# Substitutions in a minibinder against a bacterial SDR oxidoreductase

The target was a bacterial oxidoreductase of the short-chain dehydrogenase/reductase (SDR) family. Its binding site comprised an exposed β-strand and the helices on either side.

Target sequence: MRPSTEENCKNIVTQAVEAFSRVDILVVASGKNDVAKIHDMAPARFLDVMDANVTQSWLMAKAVTVQMLKQGEGGKIVLMSSARGLLGHPAGYTAYCASKSAVDGMTKALGCELGSSGITVNAIAPTVFRSPLTEWMFGDDEKAKTTRAGFLARVPKGRLGEPSDLAGPLLFLTSRASDFYTGHVLYADGGYTTG

Starting binder, 88 residues: DEEDVFAFVLDADKKAILVVVDSDDEDDIEFFFEFLESFLLAAARNSRNRKRFKFFPIFFNNDPDKRDKIVKEFKKIVEKVEKENEKD

In silico complex, binder last:
């Protein structure tokens, strides 16, 4: 149902409301990377990353915001950014870095816009975690070990992330404990972006 | 192209939590299940009411084999969360 991405987002909210009568918390956990040097990257590949990471997140946030405003009881929205939203990378990351910087921009803008409605909008920005995008770094071959060692030299915590490292930040940002936090990016990165 | 749109609603303490994963890669499903398991286990340990979480999966994939696989794996994660919550 690609031509109706906004329609899909509305349908997701409709089904959630049919099942639970409301939506209080949105977590957008989707993302895509496509690595290519700028001189080799077809424009369509660049746009596809921007669509997946920026447009679809925005559409989902839009659909949920409409519902939360109807409810009149506030809410919490959590977007997924990345350390690449703050930092560049030489390996052909223009699409990914641009897209995650845009997510950071949306987080700030929506945090400002929706605060008076009692809706908080924050983002989690991981560094390298075990995921489909990074699975190759967790292997035992020499390329994986060399790349991992180089990366870990920049990580004060001294390890790569695991999916369980996201549970705490997510609980904080989806509970009353974060009622005074909006428009912010929380870096779950072992200190990668601090140095 | 056939992208898997995969969404959940969780009912935790009368709050509806919508989690959305939009991916064209089936490997994201495994990451999503690990992510969800970690979140549910942590949420359950911090719940004021230790009652079982209720959830409702939403799928937009037109591929019934992929949908059945996702549902099956999701049920396994649900059972694991329930067992962990019943221990203490």
């Amino acid at each position: 149902m690609r031509p109706s991405t906004e329609e899909n987002c509305k349908n997701i909210v409709t089904q959630a409301v049919e099942a639970f009568s409301r939506v209080d918390i949105l977590v957008v956990a989707s993302g895509k990377n496509d690595v290519a040097k700028i001189h080799d990257m077809a424009p369509a590949r660049f746009l596809d990353v921007m669509d997946a990471n920026v447009t679809q997140s925005w559409l989902m946030a839009k659909a949920v915001t409409v519902q939360m405003l109807k409810q009149g009881e506030g809410g919490k929205i959590v977007l997924m950014s990345s350390a690449r939203g703050l930092l560049g990378h030489p390996a052909g990351y223009t699409a990914y870095c641009a897209s995650k910087s845009a997510v950071d921009g949306m987080t700030k803008a929506l945090g400002c816009e929706l605060g008076s409605s009692g809706i908080t909008v924050n983002a989690i920005a991981p560094t390298v975690f075990r995921s489909p995008l990074t699975e190759w770094m967790f292997g035992d071959d020499e390329k994986a070990k060399t790349t991992r060692a180089g990366f870990l030299a920049r990580v004060p915590k001294g390890r790569l992330g695991e999916p369980s490292d996201l549970a705490g930040p997510l609980l904080f940002l989806t509970s009353r404990a974060s009622d005074f936090y909006t428009g912010h990016v929380l870096y779950a990165d072992g200190g990668y972006t601090t140095g | 192209d056939e992208e898997d749109v995969f969404a959940f609603v969780l009912d935790a303490d009368k709050k509806a939590i919508l989690v959305v994963v939009d991916s064209d890669d089936e490997d994201d499903i495994e990451f999503f299940f690990e992510f969800l398991e970690s979140f549910l286990l942590a949420a359950a340990r911090n719940s004021r009411n230790r009652k079982r979480f209720k959830f409702f999966p939403i799928f937009f994939n037109n591929d019934p084999d992929k949908r059945d696989k996702i549902v099956k794996e999701f049920k396994k994660i649900v059972e694991k969360v329930e067992k962990e919550n019943e221990k203490d």

The binder's second strand paired with target I25–A29. Its first and third strands faced the target helix bearing I12 and F20, while its first helix lay along target P163–L171.

The structures and binding effects below, however plausible, are predictions rather than measurements. Each design added substitutions to the parent sequence, the best binder up to that point, and was compared with it.

## Design 1: V19M

Binder V19, in the pairing strand, rested against target V27. With methionine there, predicted affinity held steady, and the parent sequence stayed. The longer side chain met the same valine, apparently adding little useful contact.

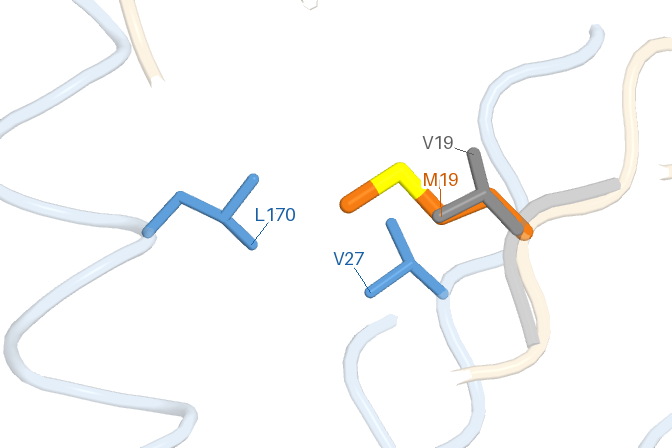
V19M beside target V27 and L170, with the old side chain gray, the new one orange and target residues blue. Each close-up shows one of several predicted models, with close polar atoms joined by dashes; only those that persist from model to model count as bonds in the text.

## Design 2: D24Q and A42I

Binder loop residue D24 grazed target K32, and helical A42 grazed target A167 and L171. Predicted affinity was essentially unchanged, so neither substitution was kept. Both new side chains still only brushed the target.

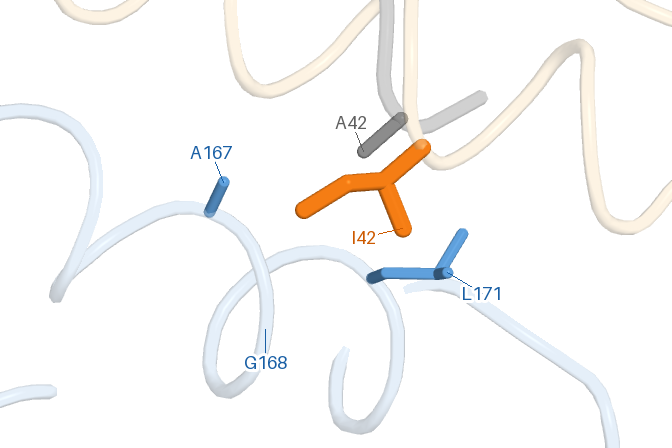
A42I with target A167, G168 and L171.

## Design 3: K15L, V21A, A42F and F56N

Binder K15 lay against target D24, and F56 against target A19 and F20. Binder V21 lightly touched target A29 and S30, as A42 did target A167 and L171. Predicted affinity fell, and the set was dropped. No reliable binding mode emerged, leaving the cause unresolved.

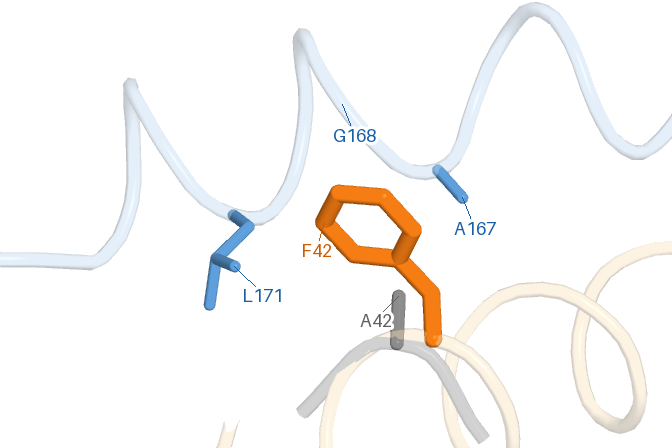
A42F with target A167, G168 and L171.

## Design 4: D11K

Binder D11, in the first strand, contacted target F20. Lysine raised predicted affinity, giving a new parent sequence. It touched the same ring, so the contacts did not explain the gain. Its hydrocarbon stem or positive charge may have suited this spot better than a short carboxylate.

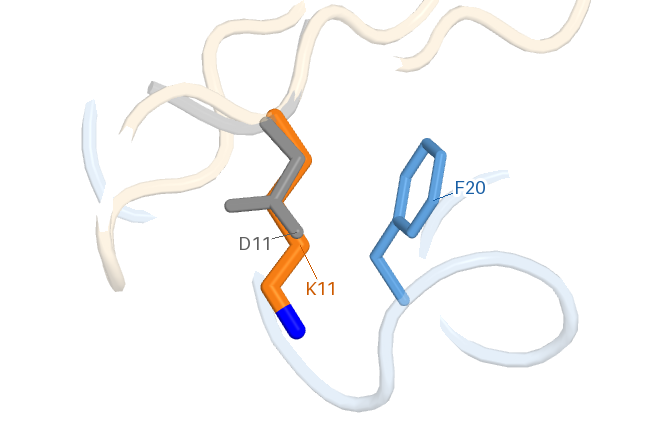
D11K beside target F20.

## Design 5: D27F and L36M

Binder D27 sat in a loop against target P132, while helical L36 had no lasting target contact. Predicted affinity rose, and both substitutions were carried forward. Neither new residue touched the target consistently, although binder F31 gained target L166 and binder F39 gained target A167. The benefit may have been indirect, through reseating of the helix or removal of a negative charge near target E135.

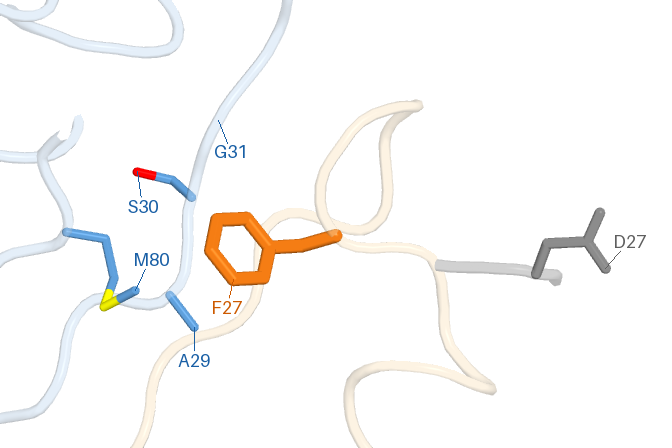
D27F with target A29, S30, G31 and M80, the old binder overlaid on the new pose.

## Design 6: A16D, V20A, E30D and F56E

Binder A16 and V20 made strand-pairing hydrogen bonds and touched target R22 and M60, respectively. Binder E30 met target P132, and F56 met target A19 and F20. Predicted affinity fell sharply, and the design was discarded. The complex could not be modelled with confidence. Aspartate favors strands poorly and two hydrophobic side chains were reduced or replaced, so several causes were possible.

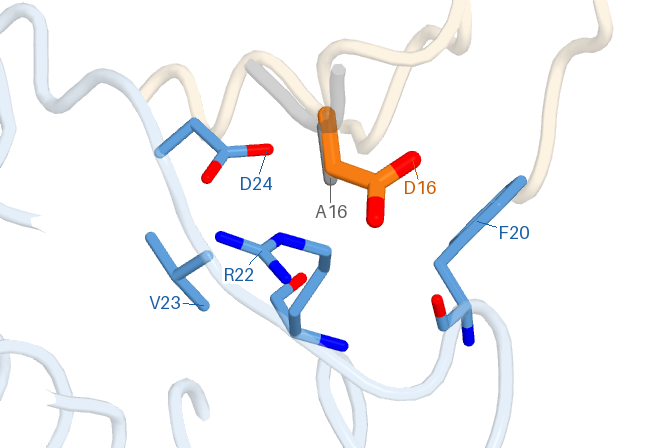
A16D with target F20, R22, V23 and D24.

## Design 7: V5I, F32Y, F35W and F59D

Of these binder residues, only helical F35 had steady target contacts, with L166 and L170. The four together raised predicted affinity and entered the parent sequence.

Binder W35 kept both leucines, reached target M80 and hydrogen-bonded to the backbone of target L166. Tryptophan offers a broad ring and an NH donor, a plausible match for a hydrophobic patch with an available carbonyl. Binder I5 met target R2 and P3, Y32 met target A29, and D59 bonded through its backbone to target Q15. Binder F27 also settled against target P126 and F129. No substitution could be credited alone.

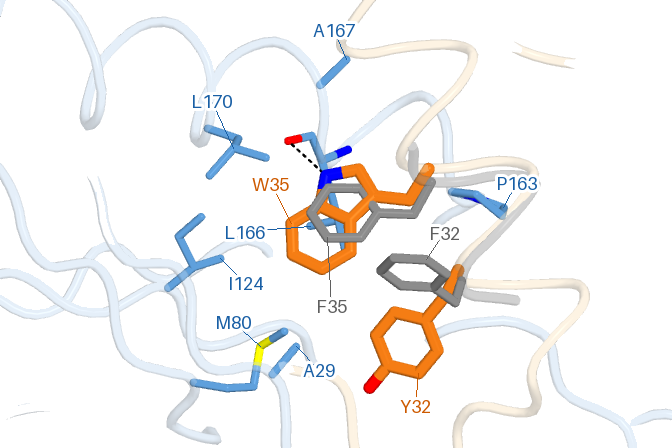
F35W and F32Y among target A29, M80, L166 and L170.

## Design 8: K11Y and I58H

Binder K11 touched target F20, while loop residue I58 nestled against target I12, Q15 and A16. The pair lowered predicted affinity and was rejected. Tyrosine retained F20, but histidine only skimmed I12, and binder D59 lost its hydrogen bond. Poorer hydrophobic packing was a likely contributor, though losing the lysine could also have mattered.

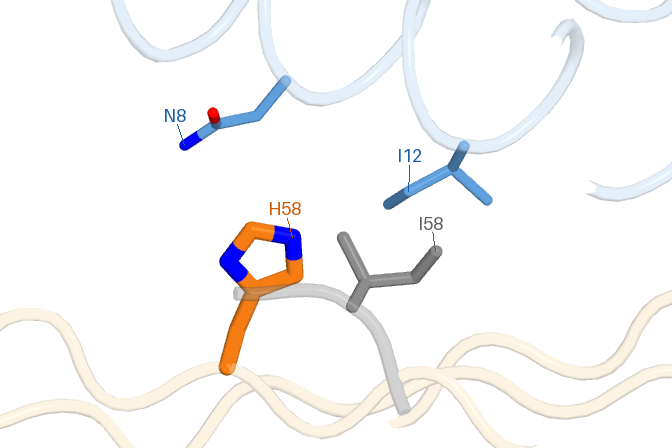
I58H near target N8 and I12, the old binder overlaid on the new pose.

## Design 9: E2K

Binder E2, near the N-terminus, had no consistent target partner. Reversing its charge left predicted affinity about level, and the parent sequence stood. Lysine found no partner either, suggesting that charge mattered little here.

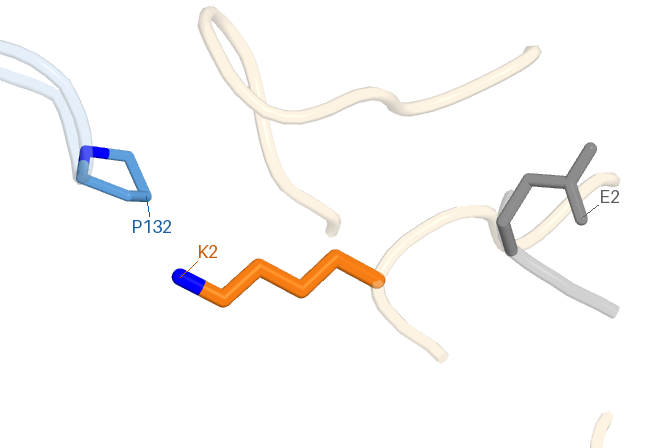
E2K with target P132, the old binder overlaid on the new pose.

## Design 10: D25L, E34A, F55E and F60R

Binder D25 contacted target L133, E34 contacted target P163, F55 brushed target F20, and F60 rested on target P3 and I12. A steep fall in predicted affinity ruled the set out. Alanine kept P163, but leucine only grazed target G31, and the new glutamate and arginine made no stable contacts. Binder D22 also lost its salt bridge to target R2 and its backbone bond to target A29. Exchanging two aromatic rings for charges probably contributed.

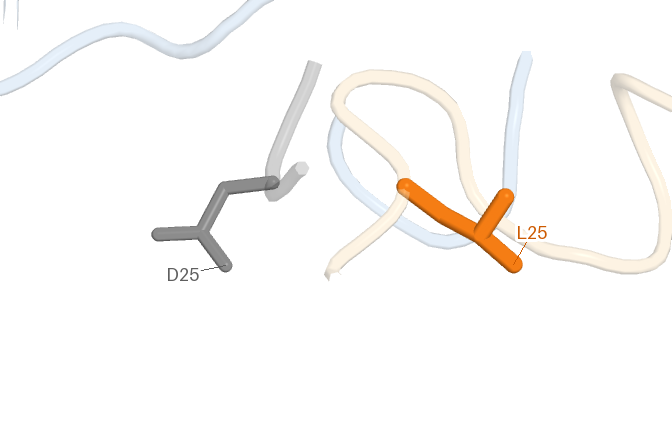
D25L, the old binder overlaid on the new pose, with no target residue near enough to draw.

## Design 11: F39L and F55L

Helical binder F39 covered target L170 and L171, while F55, in the third strand, just reached target F20. With two leucines, predicted affinity fell substantially, and the parent sequence was retained. Binder L39 reached only L170, L55 lost steady contact, and D22 lost its bonds to target R2 and A29. Hydrophobicity alone seemed insufficient, although either ring could have been the important one.

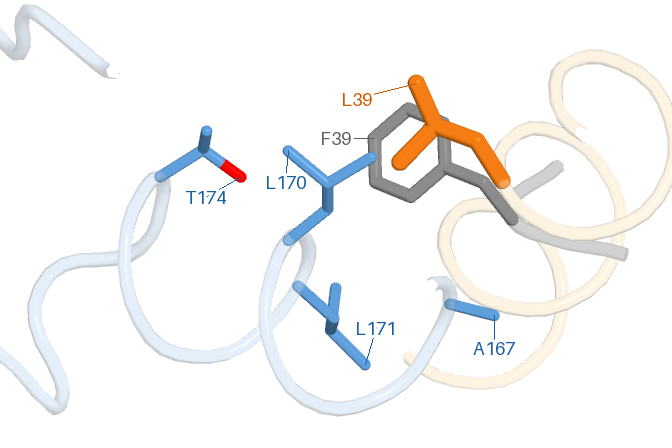
F39L with target A167, L170, L171 and T174.

## Design 12: K15R

Binder K15, in the pairing strand, lay beside target D24. Arginine made no appreciable difference to predicted affinity and was not adopted. It preserved the charge and the contact, and its added hydrogen bond to the backbone of target T174 apparently brought little.

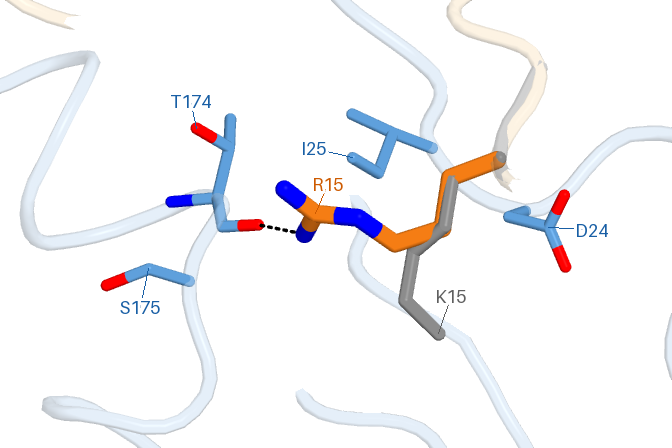
K15R with target D24, I25, T174 and S175.

## Design 13: K15Y, F27I, E34H and K54W

Binder K15, E34 and K54 touched target D24, P163 and F20, respectively, and F27 lay against target P126 and F129. Predicted affinity fell markedly, so none was kept. The first three positions retained their partners, but binder I27 shifted to target P132 and L133, and neighboring binder E26 lost a hydrogen bond to target Y96. Loop rearrangement or the altered charges could have been responsible.

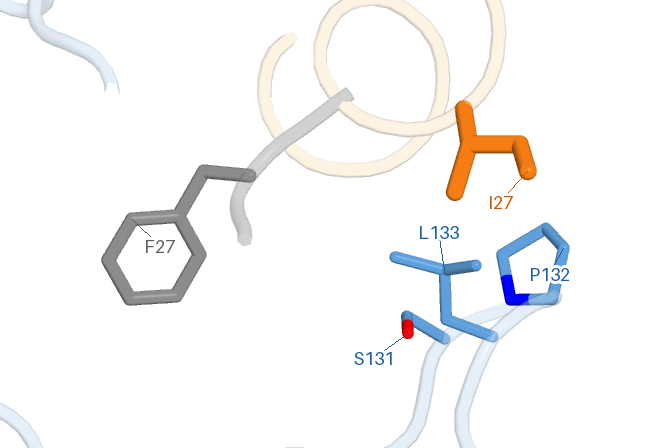
F27I with target S131, P132 and L133, the old binder overlaid on the new pose.

## Design 14: A16K and D24F

Binder A16 touched target R22 and paired with target D24 and I25, while binder D24 skimmed target K32. This design fell in predicted affinity and was set aside. Lysine kept the pairing and added target F20, and phenylalanine met target G31, K32 and A52. However, binder D22 lost its bonds to target R2 and A29, and binder F60 left target P3. The bulkier residues may have displaced more useful contacts.

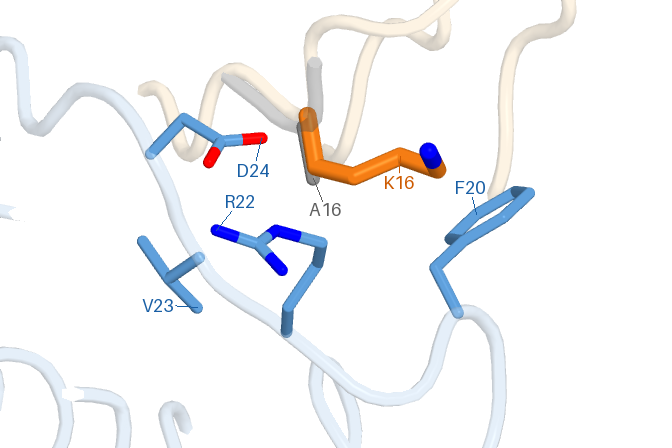
A16K with target F20, R22, V23 and D24.

## Design 15: F39Y

Binder F39 spanned target L170 and L171. Predicted affinity scarcely moved with tyrosine, and the parent sequence remained. The ring kept both leucines and added a hydrogen bond to target T174, suggesting that ring coverage mattered more than the hydroxyl.

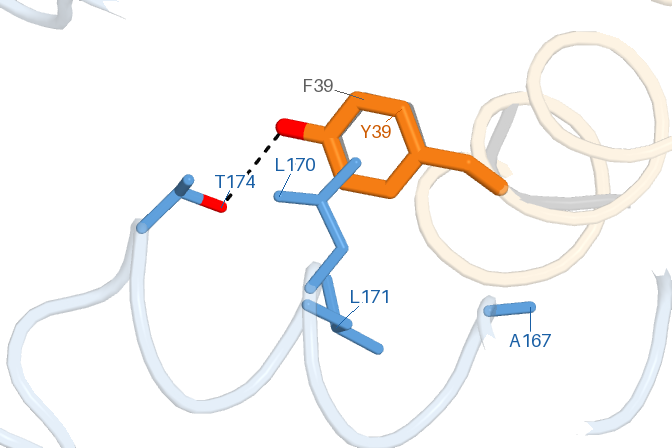
F39Y with target A167, L170, L171 and T174.

## Design 16: V20I

Binder V20 paired with target V27 and A29 and touched target M60. Isoleucine gave similar predicted affinity and was not carried forward. Also β-branched, it preserved these contacts and added a backbone bond to target S30. Binder D22 traded its bonds to target R2 and A29 for one to target G31, so gains and losses may have cancelled.

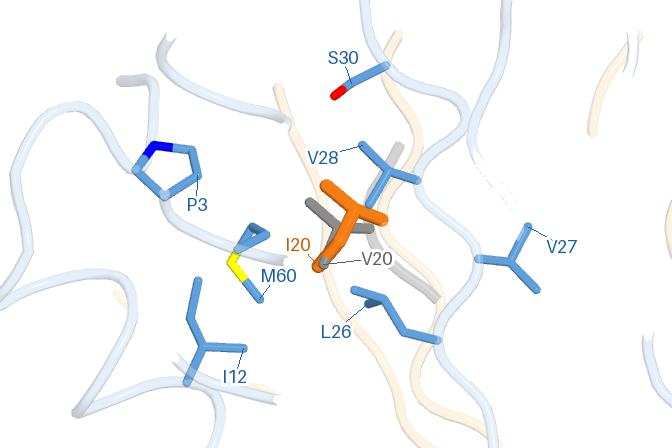
V20I with target V27, S30 and M60.

## Design 17: D22E

Binder D22, ending the pairing strand, formed a salt bridge with target R2, bonded to the backbone of target A29 and touched target S30. Predicted affinity stayed much the same with glutamate, leaving the parent sequence in place. Both bonds survived, so either acid seemed adequate.

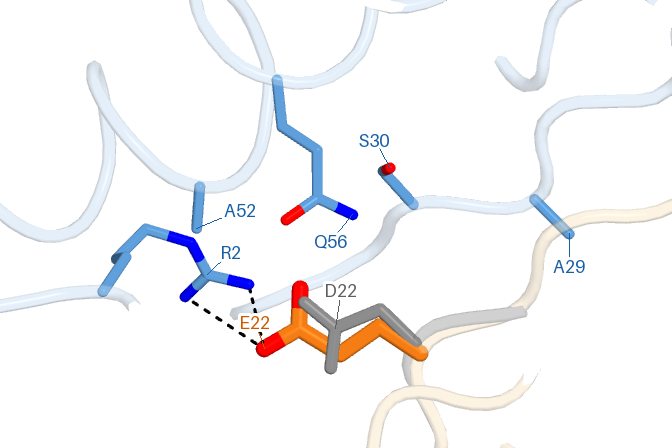
D22E with target R2, A29 and S30.

## The best design and what the target favors

Design 7 was best overall, carrying V5I, D11K, D27F, F32Y, F35W, L36M and F59D. Its predicted affinity was far above the starting binder's, and its interface was modelled confidently.

Final sequence: DEEDIFAFVLKADKKAILVVVDSDDEFDIEFYFEWMESFLLAAARNSRNRKRFKFFPIDFNNDPDKRDKIVKEFKKIVEKVEKENEKD

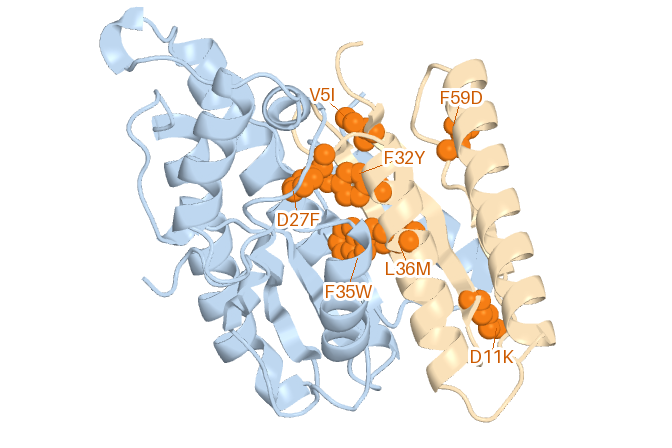
The final complex, with the target pale blue, the binder pale orange and side chains differing from the start as orange spheres.

The predictions favored a binder strand, A16–D22, paired with target D24–A29. Alanine at binder position 16, hydrophobic residues at 17–20 and an acid at 22 facing target R2 suited this arrangement.

On one flank, they favored aromatics: binder F27 against target P126 and F129, F31, Y32 and W35 across target P163, A29 and L166, and phenylalanine or tyrosine at 39 over target L170 and L171. On the other, they favored hydrophobic binder F56, I58 and F60 along the target's I12–F20 helix, and lysine over aspartate at binder position 11.

The predictions argued against shrinking these hydrophobic side chains, making them polar, or putting a charge at binder position 16, although that evidence came from combined substitutions. An extra hydrogen bond at the interface edge did not by itself raise predicted affinity.